# Nanobody Recognition of Ferrous Iron Transport Protein A

The target is ferrous iron transport protein A from the TACK group.

Target sequence: MEAVSLDSVREGARVTVLQINGDGWVRRLYQMGVLPGSKLEVVFNRGFGPLIVRVGDTEISIGRGIARKILVRVDES

Starting nanobody, numbered sequentially along the chain: QVQLQESGGGLVQAGGSLRLSCAVSGSFFGIHYVDWYRQAPGKQRELVASLSSGGGTLYADSVKGRFTITRDNAKNTVYLQMNSLKPEDTAVYYCHAVIALDPDGFIVKRYWGQGTQVTVSS

Folding the sequences together gives this model.
């Protein structure tokens, strides 16, 4: 599977984070468990508004601008 | 804690209108989404309308042009205006919200209301 940006991933998909392209806000993502190698589930992606993803037992909101900078691989189920 | 209270349901004749309300109360830092779902007897719960904090909306195809979702930010209340009602719209309608639990809006939790019955007679 080719790498894609997180904002393009449909609801229900499970992904592995490959790379996070950014600065300022990256540390906050790491603190919440979103870093290269992390497994995420995309819980909400309406095509507008923030994405909601599950990381472990926590659900977090990721704005679309930030999500566009997170490169992921969609995992096969 | 956060609580969602639906109101405005009832019995209405086909072609009529109802306005549902969902009041969001409690301690929280913001509302990312408020949605309306519905569930008819023997069927799975389905999304009817969604409203994001940024104003984006989405409607199920079966209700487009007839239903309108709006928000009153001062009251933390979301409305579903339902016009041209059909017997097929008969269901329990549930409010659902994605709520920010931290000042930056990163940590969220999803909450459901208890539902309000809408019955459309032919």
């Amino acid at each position: 599977m080719e790498a894609v940006s997180l904002d393009s991933v449909r609801e229900g998909a499970r992904v592995t984070v490959l790379q996070i392209n950014g600065d300022g806000w990256v540390r906050r993502l790491y603190q919440m468990g979103v870093l290269p190698g992390s497994k995420l589930e995309v819980v909400f992606n309406r095509g507008f508004g923030p994405l909601i993803v599950r990381v472990g037992d926590t659900e977090i909101s990721i704005g679309r601008g930030i999500a566009r900078k997170i490169l992921v691989r969609v995992d096969e189920s | 804690q956060v609580q969602l209270q639906e109101s405005g349901g009832g019995l209405v004749q086909a072609g009529g209108s109802l306005r549902l309300s969902c009041a969001v109360s409690g301690s929280f830092f913001g509302i990312h989404y408020v949605d309306w779902y519905r569930q008819a007897p023997g069927k799975q719960r389905e999304l009817v309308a969604s409203l994001s904090s940024g104003g984006g909306t989405l409607y199920a195809d079966s209700v487009k042009g007839r239903f309108t979702i709006t928000r009153d930010n001062a009251k933390n209340t979301v409305y579903l205006q339902m016009n041209s009602l059909k017997p097929e719209d008969t269901a329990v309608y549930y409010c659902h919200a994605v709520i920010a639990l931290d000042p930056d809006g990163f940590i969220v939790k999803r909450y459901w209301g208890q539902g309000t019955q809408v019955t459309v007679s032919s």

Every structure and every verdict on binding below is computed, taken from a prediction model's scoring of the interface; nothing was measured.

## CDR1 and CDR2 over the Arg46–Pro50 loop

Trial 1 makes the edit S50V in CDR2. The parent, meaning the best design so far, is here the starting nanobody. Its Ser50 makes only slight contact with the target's Arg46 and Phe48. The edit is expected to leave affinity about where it was, so the parent stays. Val50 does sit more firmly against both residues, as a larger, nonpolar side chain might. Elsewhere, though, Tyr33 loses contact with Phe48 and Gly49, and Tyr37 loses its hydrogen bond to Arg46, which may offset the gain.

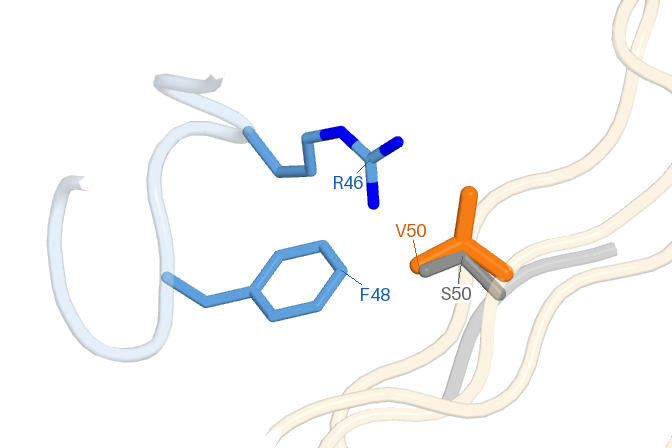
Close-up of S50V with the target's Arg46 and Phe48; the old side chain is gray, the new one orange and the target's residues blue. Each close-up shows one of several predicted models, with close polar atoms joined by dashes; only those that persist from model to model count as bonds in the text.

Trial 2 combines Y33K in CDR1 with G105Y in CDR3. Tyr33 rests against the target's Arg46, Phe48, Gly49 and Pro50, and its side chain hydrogen-bonds to the backbone of Phe48 and Pro50. Gly105 only grazes Ser61. Predicted binding is far weaker, and the parent is kept. Neither new residue settles into a reliable position in the model. Lysine has no aromatic ring to replace tyrosine's, a likely part of the loss, but the pair cannot be separated here.

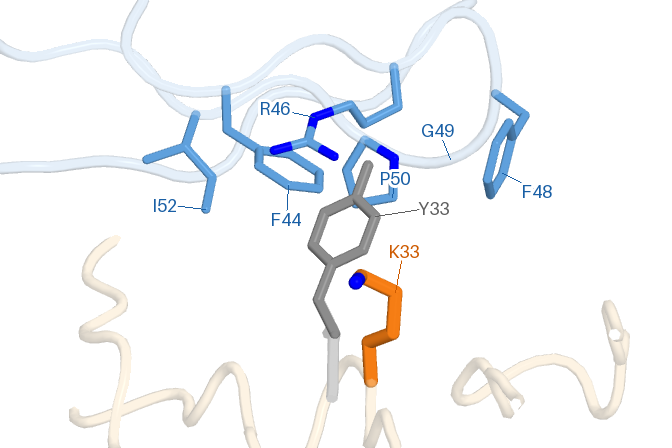
Close-up of Y33K with the target's Phe44, Arg46, Phe48, Gly49, Pro50 and Ile52.

Trial 3 returns to the same tyrosine with Y33F alone, which removes the hydroxyl and keeps the ring. The old contacts are those just described. The edited design scores level with the parent, which remains in place. Phe33 still covers Arg46, Phe48, Gly49 and Pro50 and also reaches the target's Phe44, while the side-chain hydrogen bonds are gone. The ring appears to matter more here than the hydroxyl.

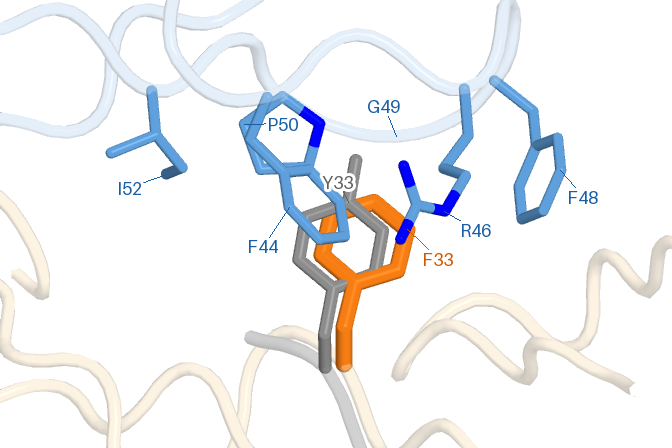
Close-up of Y33F with the target's Phe44, Arg46, Phe48, Gly49, Pro50 and Ile52.

## CDR3 beside the target's helix

Trial 4 pairs G56F in CDR2 with I107M in CDR3. Gly56 lies at the edge of the interface, just touching the target's Phe48, whereas Ile107 is in contact with Met32 and Thr58. The double edit is expected to reduce affinity, and the parent is retained. Yet Phe56 makes fuller contact with Phe48, and Met107 keeps both of isoleucine's neighbors. The contacts do not explain the drop, nor do they show which edit is responsible.

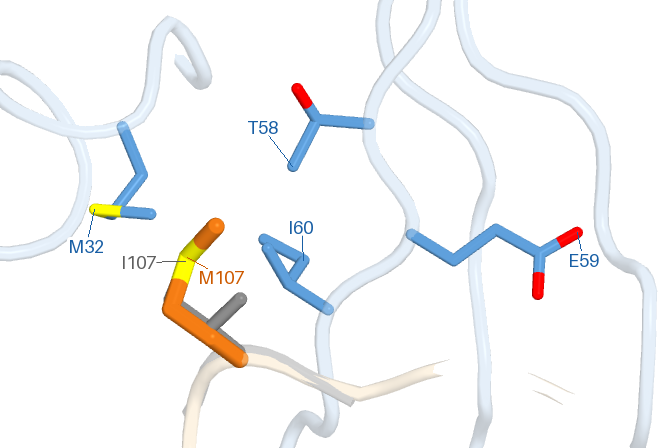
Close-up of I107M with the target's Met32, Thr58, Glu59 and Ile60.

Trial 5 makes a single edit, F106M. Phe106 lies against the target's Arg28 and Met32, and its backbone hydrogen-bonds with the backbone of Ser61. The result is expected to be a stronger binder, so Met106 is carried forward in a new parent. Met106 keeps all of these contacts and adds one with the target's Ile60. A flexible, nonpolar side chain plausibly fits this mostly greasy patch better than a rigid ring.

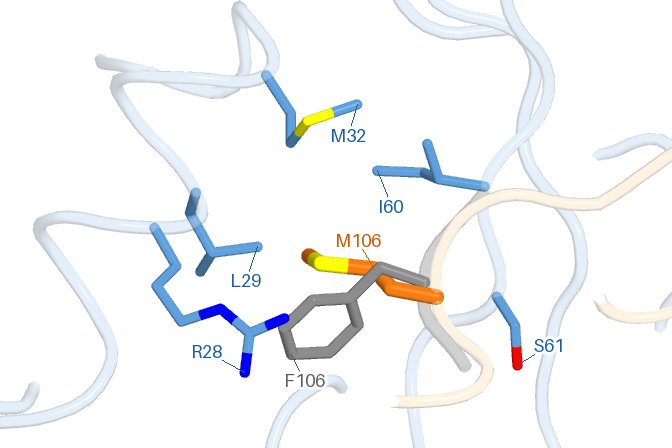
Close-up of F106M with the target's Arg28, Leu29, Met32, Ile60 and Ser61.

## CDR1 again, with its neighbors in CDR2 and CDR3

Trial 6 makes the edit Y33P. In the new parent, Tyr33 touches the target's Phe44, Arg46, Phe48, Gly49 and Pro50, and its side chain hydrogen-bonds to the backbone of Pro50. The edit scores far below the parent, which is unchanged. Pro33 has no dependable placement in the model. Proline is smaller than tyrosine and lacks both ring aromaticity and a hydroxyl, so it probably cannot fill the same role.

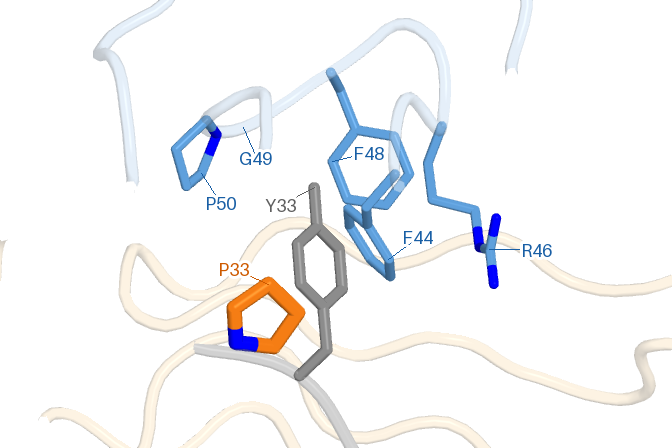
Close-up of Y33P with the target's Phe44, Arg46, Phe48, Gly49 and Pro50.

Trial 7 joins D35Y in CDR1 to V98A in CDR3. Asp35 forms a salt bridge with the target's Arg46, and Val98 fits against Phe44 and Ile52. A large loss of affinity is expected, and the parent holds. Tyr35 now leans on Phe44, with no salt bridge, while the smaller Ala98 keeps only slight contact with Ile52. Losing the negative charge opposite Arg46 is a reasonable suspect, but the shrunken residue 98 may contribute too.

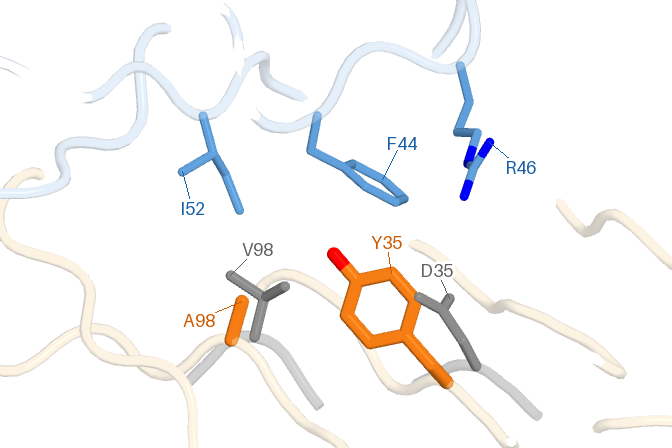
Close-up of D35Y and V98A with the target's Phe44, Arg46 and Ile52.

Trial 8 sets Y33F beside G56P. Tyr33 covers the loop as before, and Gly56 again only brushes the target's Phe48. This design is expected to bind less strongly than the parent, which stays. Phe33 keeps contact with just Phe44 and Pro50. Pro56 gains contact with Phe48, but His32 loses Ser61 and Ser52 loses Phe48. Since Y33F alone was neutral in the starting design, suspicion falls on Pro56, whose rigid ring may disturb CDR2.

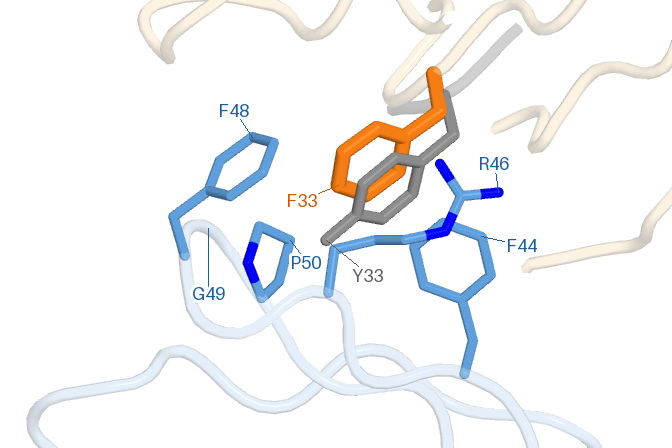
Close-up of Y33F with the target's Phe44, Arg46, Phe48, Gly49 and Pro50.

Trial 9 tests Y33W together with S52L. Tyr33 has the broad loop contacts already listed, and Ser52 touches the target's Phe48. Predicted affinity is essentially unchanged, so the parent carries on. Trp33 meets Phe44, Pro50 and Ile52, giving up Arg46, Phe48, Gly49 and the hydrogen bond. Leu52 has only faint contact with Arg46, Gly49 and Pro50. Another aromatic ring seems tolerable at 33, although the partner edit could be masking a gain or a loss.

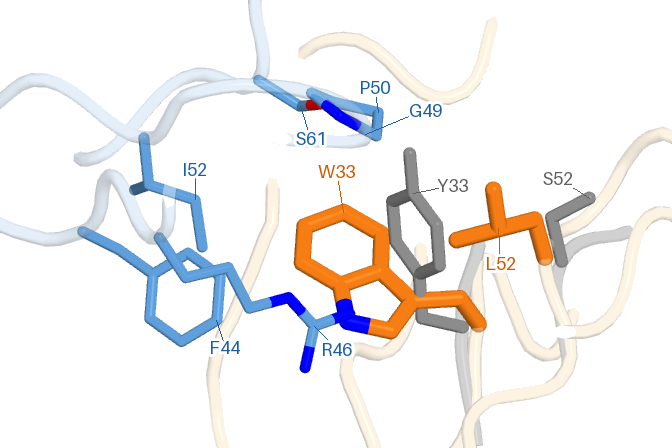
Close-up of Y33W and S52L, the old binder laid onto the new pose, with the target's Phe44, Arg46, Gly49, Pro50, Ile52 and Ser61.

## CDR3 from Arg28 to Glu59

Trial 10 combines G56N in CDR2 with M106L in CDR3. Gly56 has its usual marginal contact with the target's Phe48; Met106 touches Arg28, Met32 and Ile60. Predicted binding is much weaker, and the parent survives. Asn56 rests on Phe48, but Leu106 retains only Arg28 and the backbone hydrogen bond with Ser61. Leucine's shorter side chain may account for the lost reach, though Asn56 could share the blame.

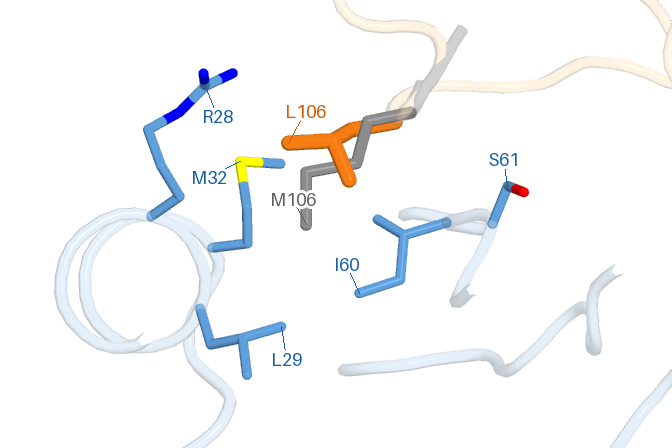
Close-up of M106L with the target's Arg28, Leu29, Met32, Ile60 and Ser61.

Trial 11 places M106L alongside R110Q. Met106 has the contacts just given. Arg110 forms a salt bridge with the target's Glu59 and touches Val43, despite lying close to the like-charged Arg54. The pair scores below the parent, which is kept. This time Leu106 preserves every methionine contact, while Gln110 makes a hydrogen bond to Glu59. Neutral glutamine cannot supply the salt bridge, a likely cost, but Leu106 is not cleared.

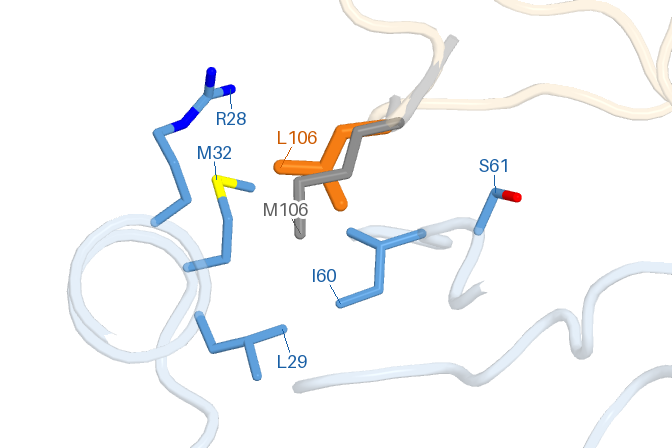
Close-up of M106L with the target's Arg28, Leu29, Met32, Ile60 and Ser61.

Trial 12 repeats Y33F by itself, now with Met106 in the parent. Tyr33 again spans Phe44 to Pro50 on the target and hydrogen-bonds to the backbone of Pro50. The edit is expected to make no real difference, and the parent is not replaced. Phe33 keeps all five residue contacts and loses only the hydrogen bond. That fits the earlier reading: the ring appears to do most of the work.

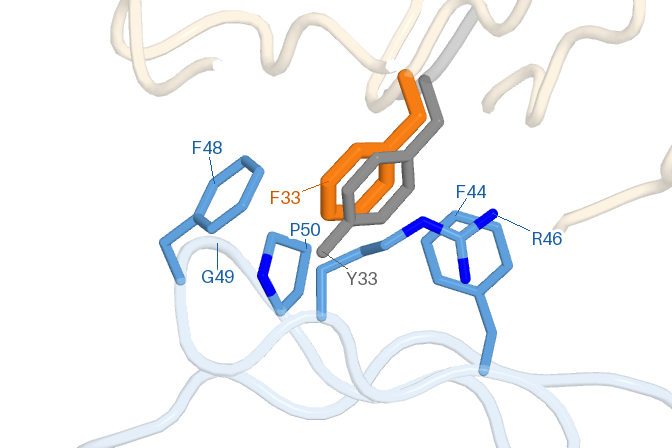
Close-up of Y33F with the target's Phe44, Arg46, Phe48, Gly49 and Pro50.

Trial 13 changes two CDR1 positions, Y33V and D35I. Tyr33 supplies the aromatic contact with the loop, and Asp35 the salt bridge with the target's Arg46. The double edit is expected to reduce affinity severely; the parent remains. Neither Val33 nor Ile35 finds a trustworthy position in the model. Together they remove an aromatic ring and a negative charge, and the trial cannot divide the loss between them.

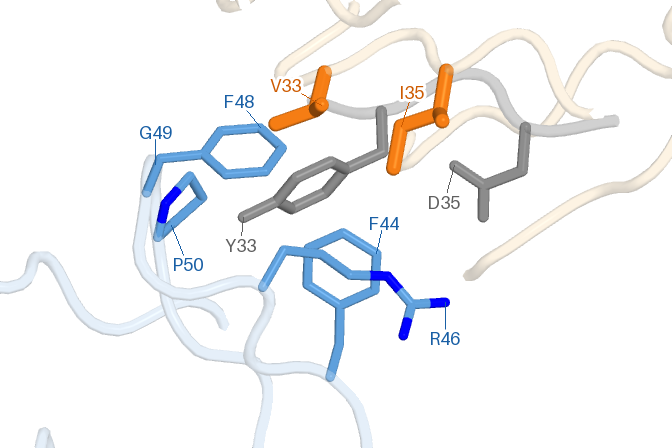
Close-up of Y33V and D35I with the target's Phe44, Arg46, Phe48, Gly49 and Pro50.

Trial 14 brings together D102H and R110Y, both in CDR3. Asp102 has a marginal contact with the target's Arg28, and Arg110 holds its salt bridge with Glu59. The product is expected to be a far weaker binder, so the parent continues. His102 has no lasting contact. Tyr110 touches and hydrogen-bonds to Glu59, but, being neutral, cannot replace the salt bridge. That may matter, with the share due to His102 unknown.

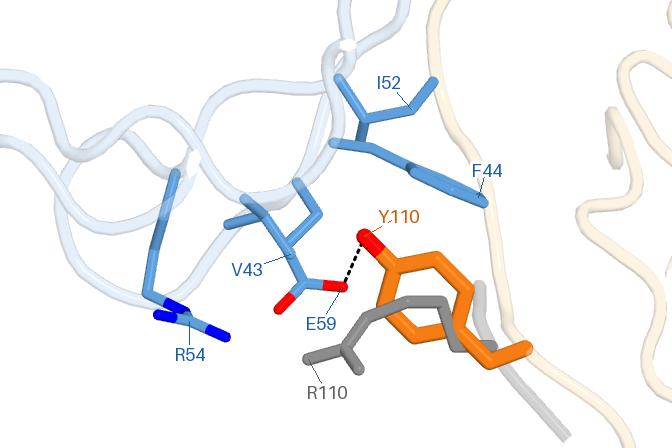
Close-up of R110Y with the target's Val43, Phe44, Ile52, Arg54 and Glu59.

Trial 15 couples Y33E with D102A. The old Tyr33 covers the loop, and Asp102 lightly touches the target's Arg28. Predicted binding falls sharply, leaving the parent in place. Glu33 touches only Phe44, and Ala102 has no steady partner. Glutamate brings a negative charge near Arg46 but no aromatic surface, so charge does not seem to substitute for the ring. The loss of Asp102 may add to the effect.

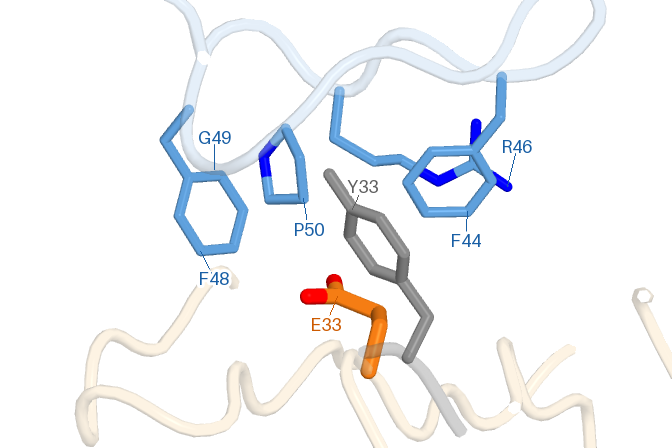
Close-up of Y33E with the target's Phe44, Arg46, Phe48, Gly49 and Pro50.

## CDR2 against Arg46 and Phe48

Trial 16 revisits S50V, this time with G105D in CDR3. In this parent Ser50 hydrogen-bonds to the target's Arg46, and Gly105 barely meets Ser61. The pair is expected to enhance affinity, and both edits pass into the new parent. Val50 gains contact with Arg46 and Phe48, whereas Asp105 has no steady contact. Nonpolar contact with Phe48 may help, but S50V alone was neutral in the starting design, so the credit stays undivided.

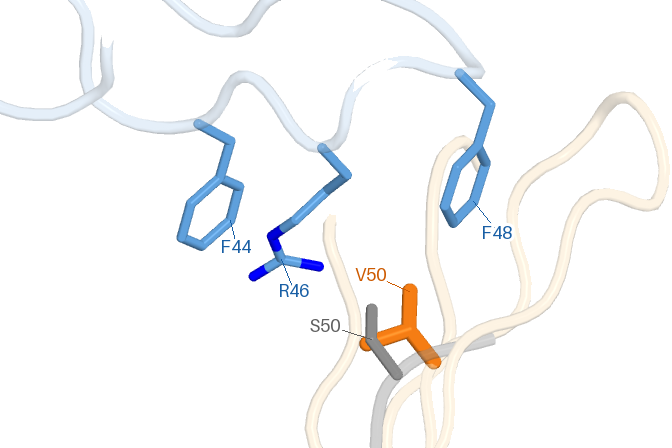
Close-up of S50V with the target's Phe44, Arg46 and Phe48.

Trial 17 applies S53G and L58K, both in CDR2. Ser53 scarcely touches the target's Pro50, while Leu58 rests on Phe48. Predicted binding is stronger, and both edits are adopted. Gly53 has no steady contact; Lys58 stays against Phe48, and Tyr33 regains Gly49. Lysine's long carbon chain can plausibly stand in for leucine there, but the contacts do not clearly explain the gain or assign it to either edit.

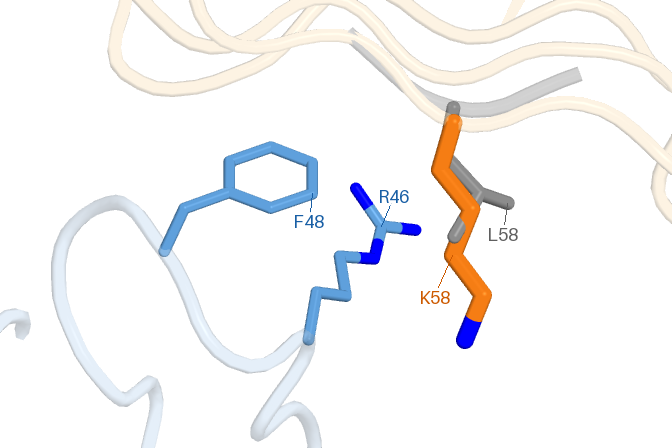
Close-up of L58K with the target's Arg46 and Phe48.

The overall best is therefore the design from trial 17, carrying S50V, S53G, L58K, G105D and F106M. It is predicted to bind far more strongly than the starting nanobody.

Final sequence: QVQLQESGGGLVQAGGSLRLSCAVSGSFFGIHYVDWYRQAPGKQRELVAVLSGGGGTKYADSVKGRFTITRDNAKNTVYLQMNSLKPEDTAVYYCHAVIALDPDDMIVKRYWGQGTQVTVSS

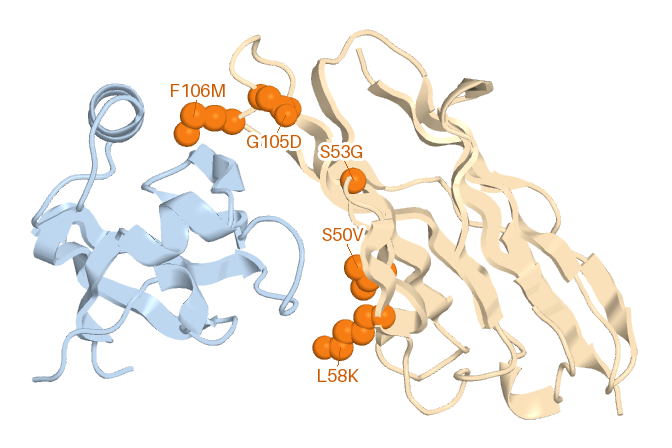
The whole final complex, target pale blue and binder pale orange, with the side chains that differ from the start shown as orange spheres.

## What this target wants from a binder

The predictions favor an aromatic side chain at binder position 33, set against the target's Arg46–Pro50 loop. Phenylalanine matches tyrosine in two parents, and tryptophan holds level alongside S52L. Lysine, proline, valine and glutamate all accompany large losses, though only proline was tried alone.

Charge pairing looks valuable around that patch. Asp35 faces the target's Arg46, and Arg110 faces Glu59; every replacement at either position came with a predicted loss, always beside another edit. Asp104 pairs with Arg28 in the final model but was never varied. Asp102 is best left alone for now, since both its replacements sat in much weaker pairs.

At position 106, the predictions favor methionine over phenylalanine near Arg28 and Met32. Leucine looks less suitable, but only from paired edits. Val98 and Val108 offer nonpolar contact with Ile52; shrinking Val98 was tried only beside the loss of Asp35, and Val108 was never changed.

In CDR2, valine at 50 and lysine at 58 can both lie against Phe48, and both belong to favorable pairs. Gly56 is a place for caution: phenylalanine, proline and asparagine each gained contact with Phe48, yet each came in a weaker design. More contact, by itself, is no guarantee of stronger predicted binding.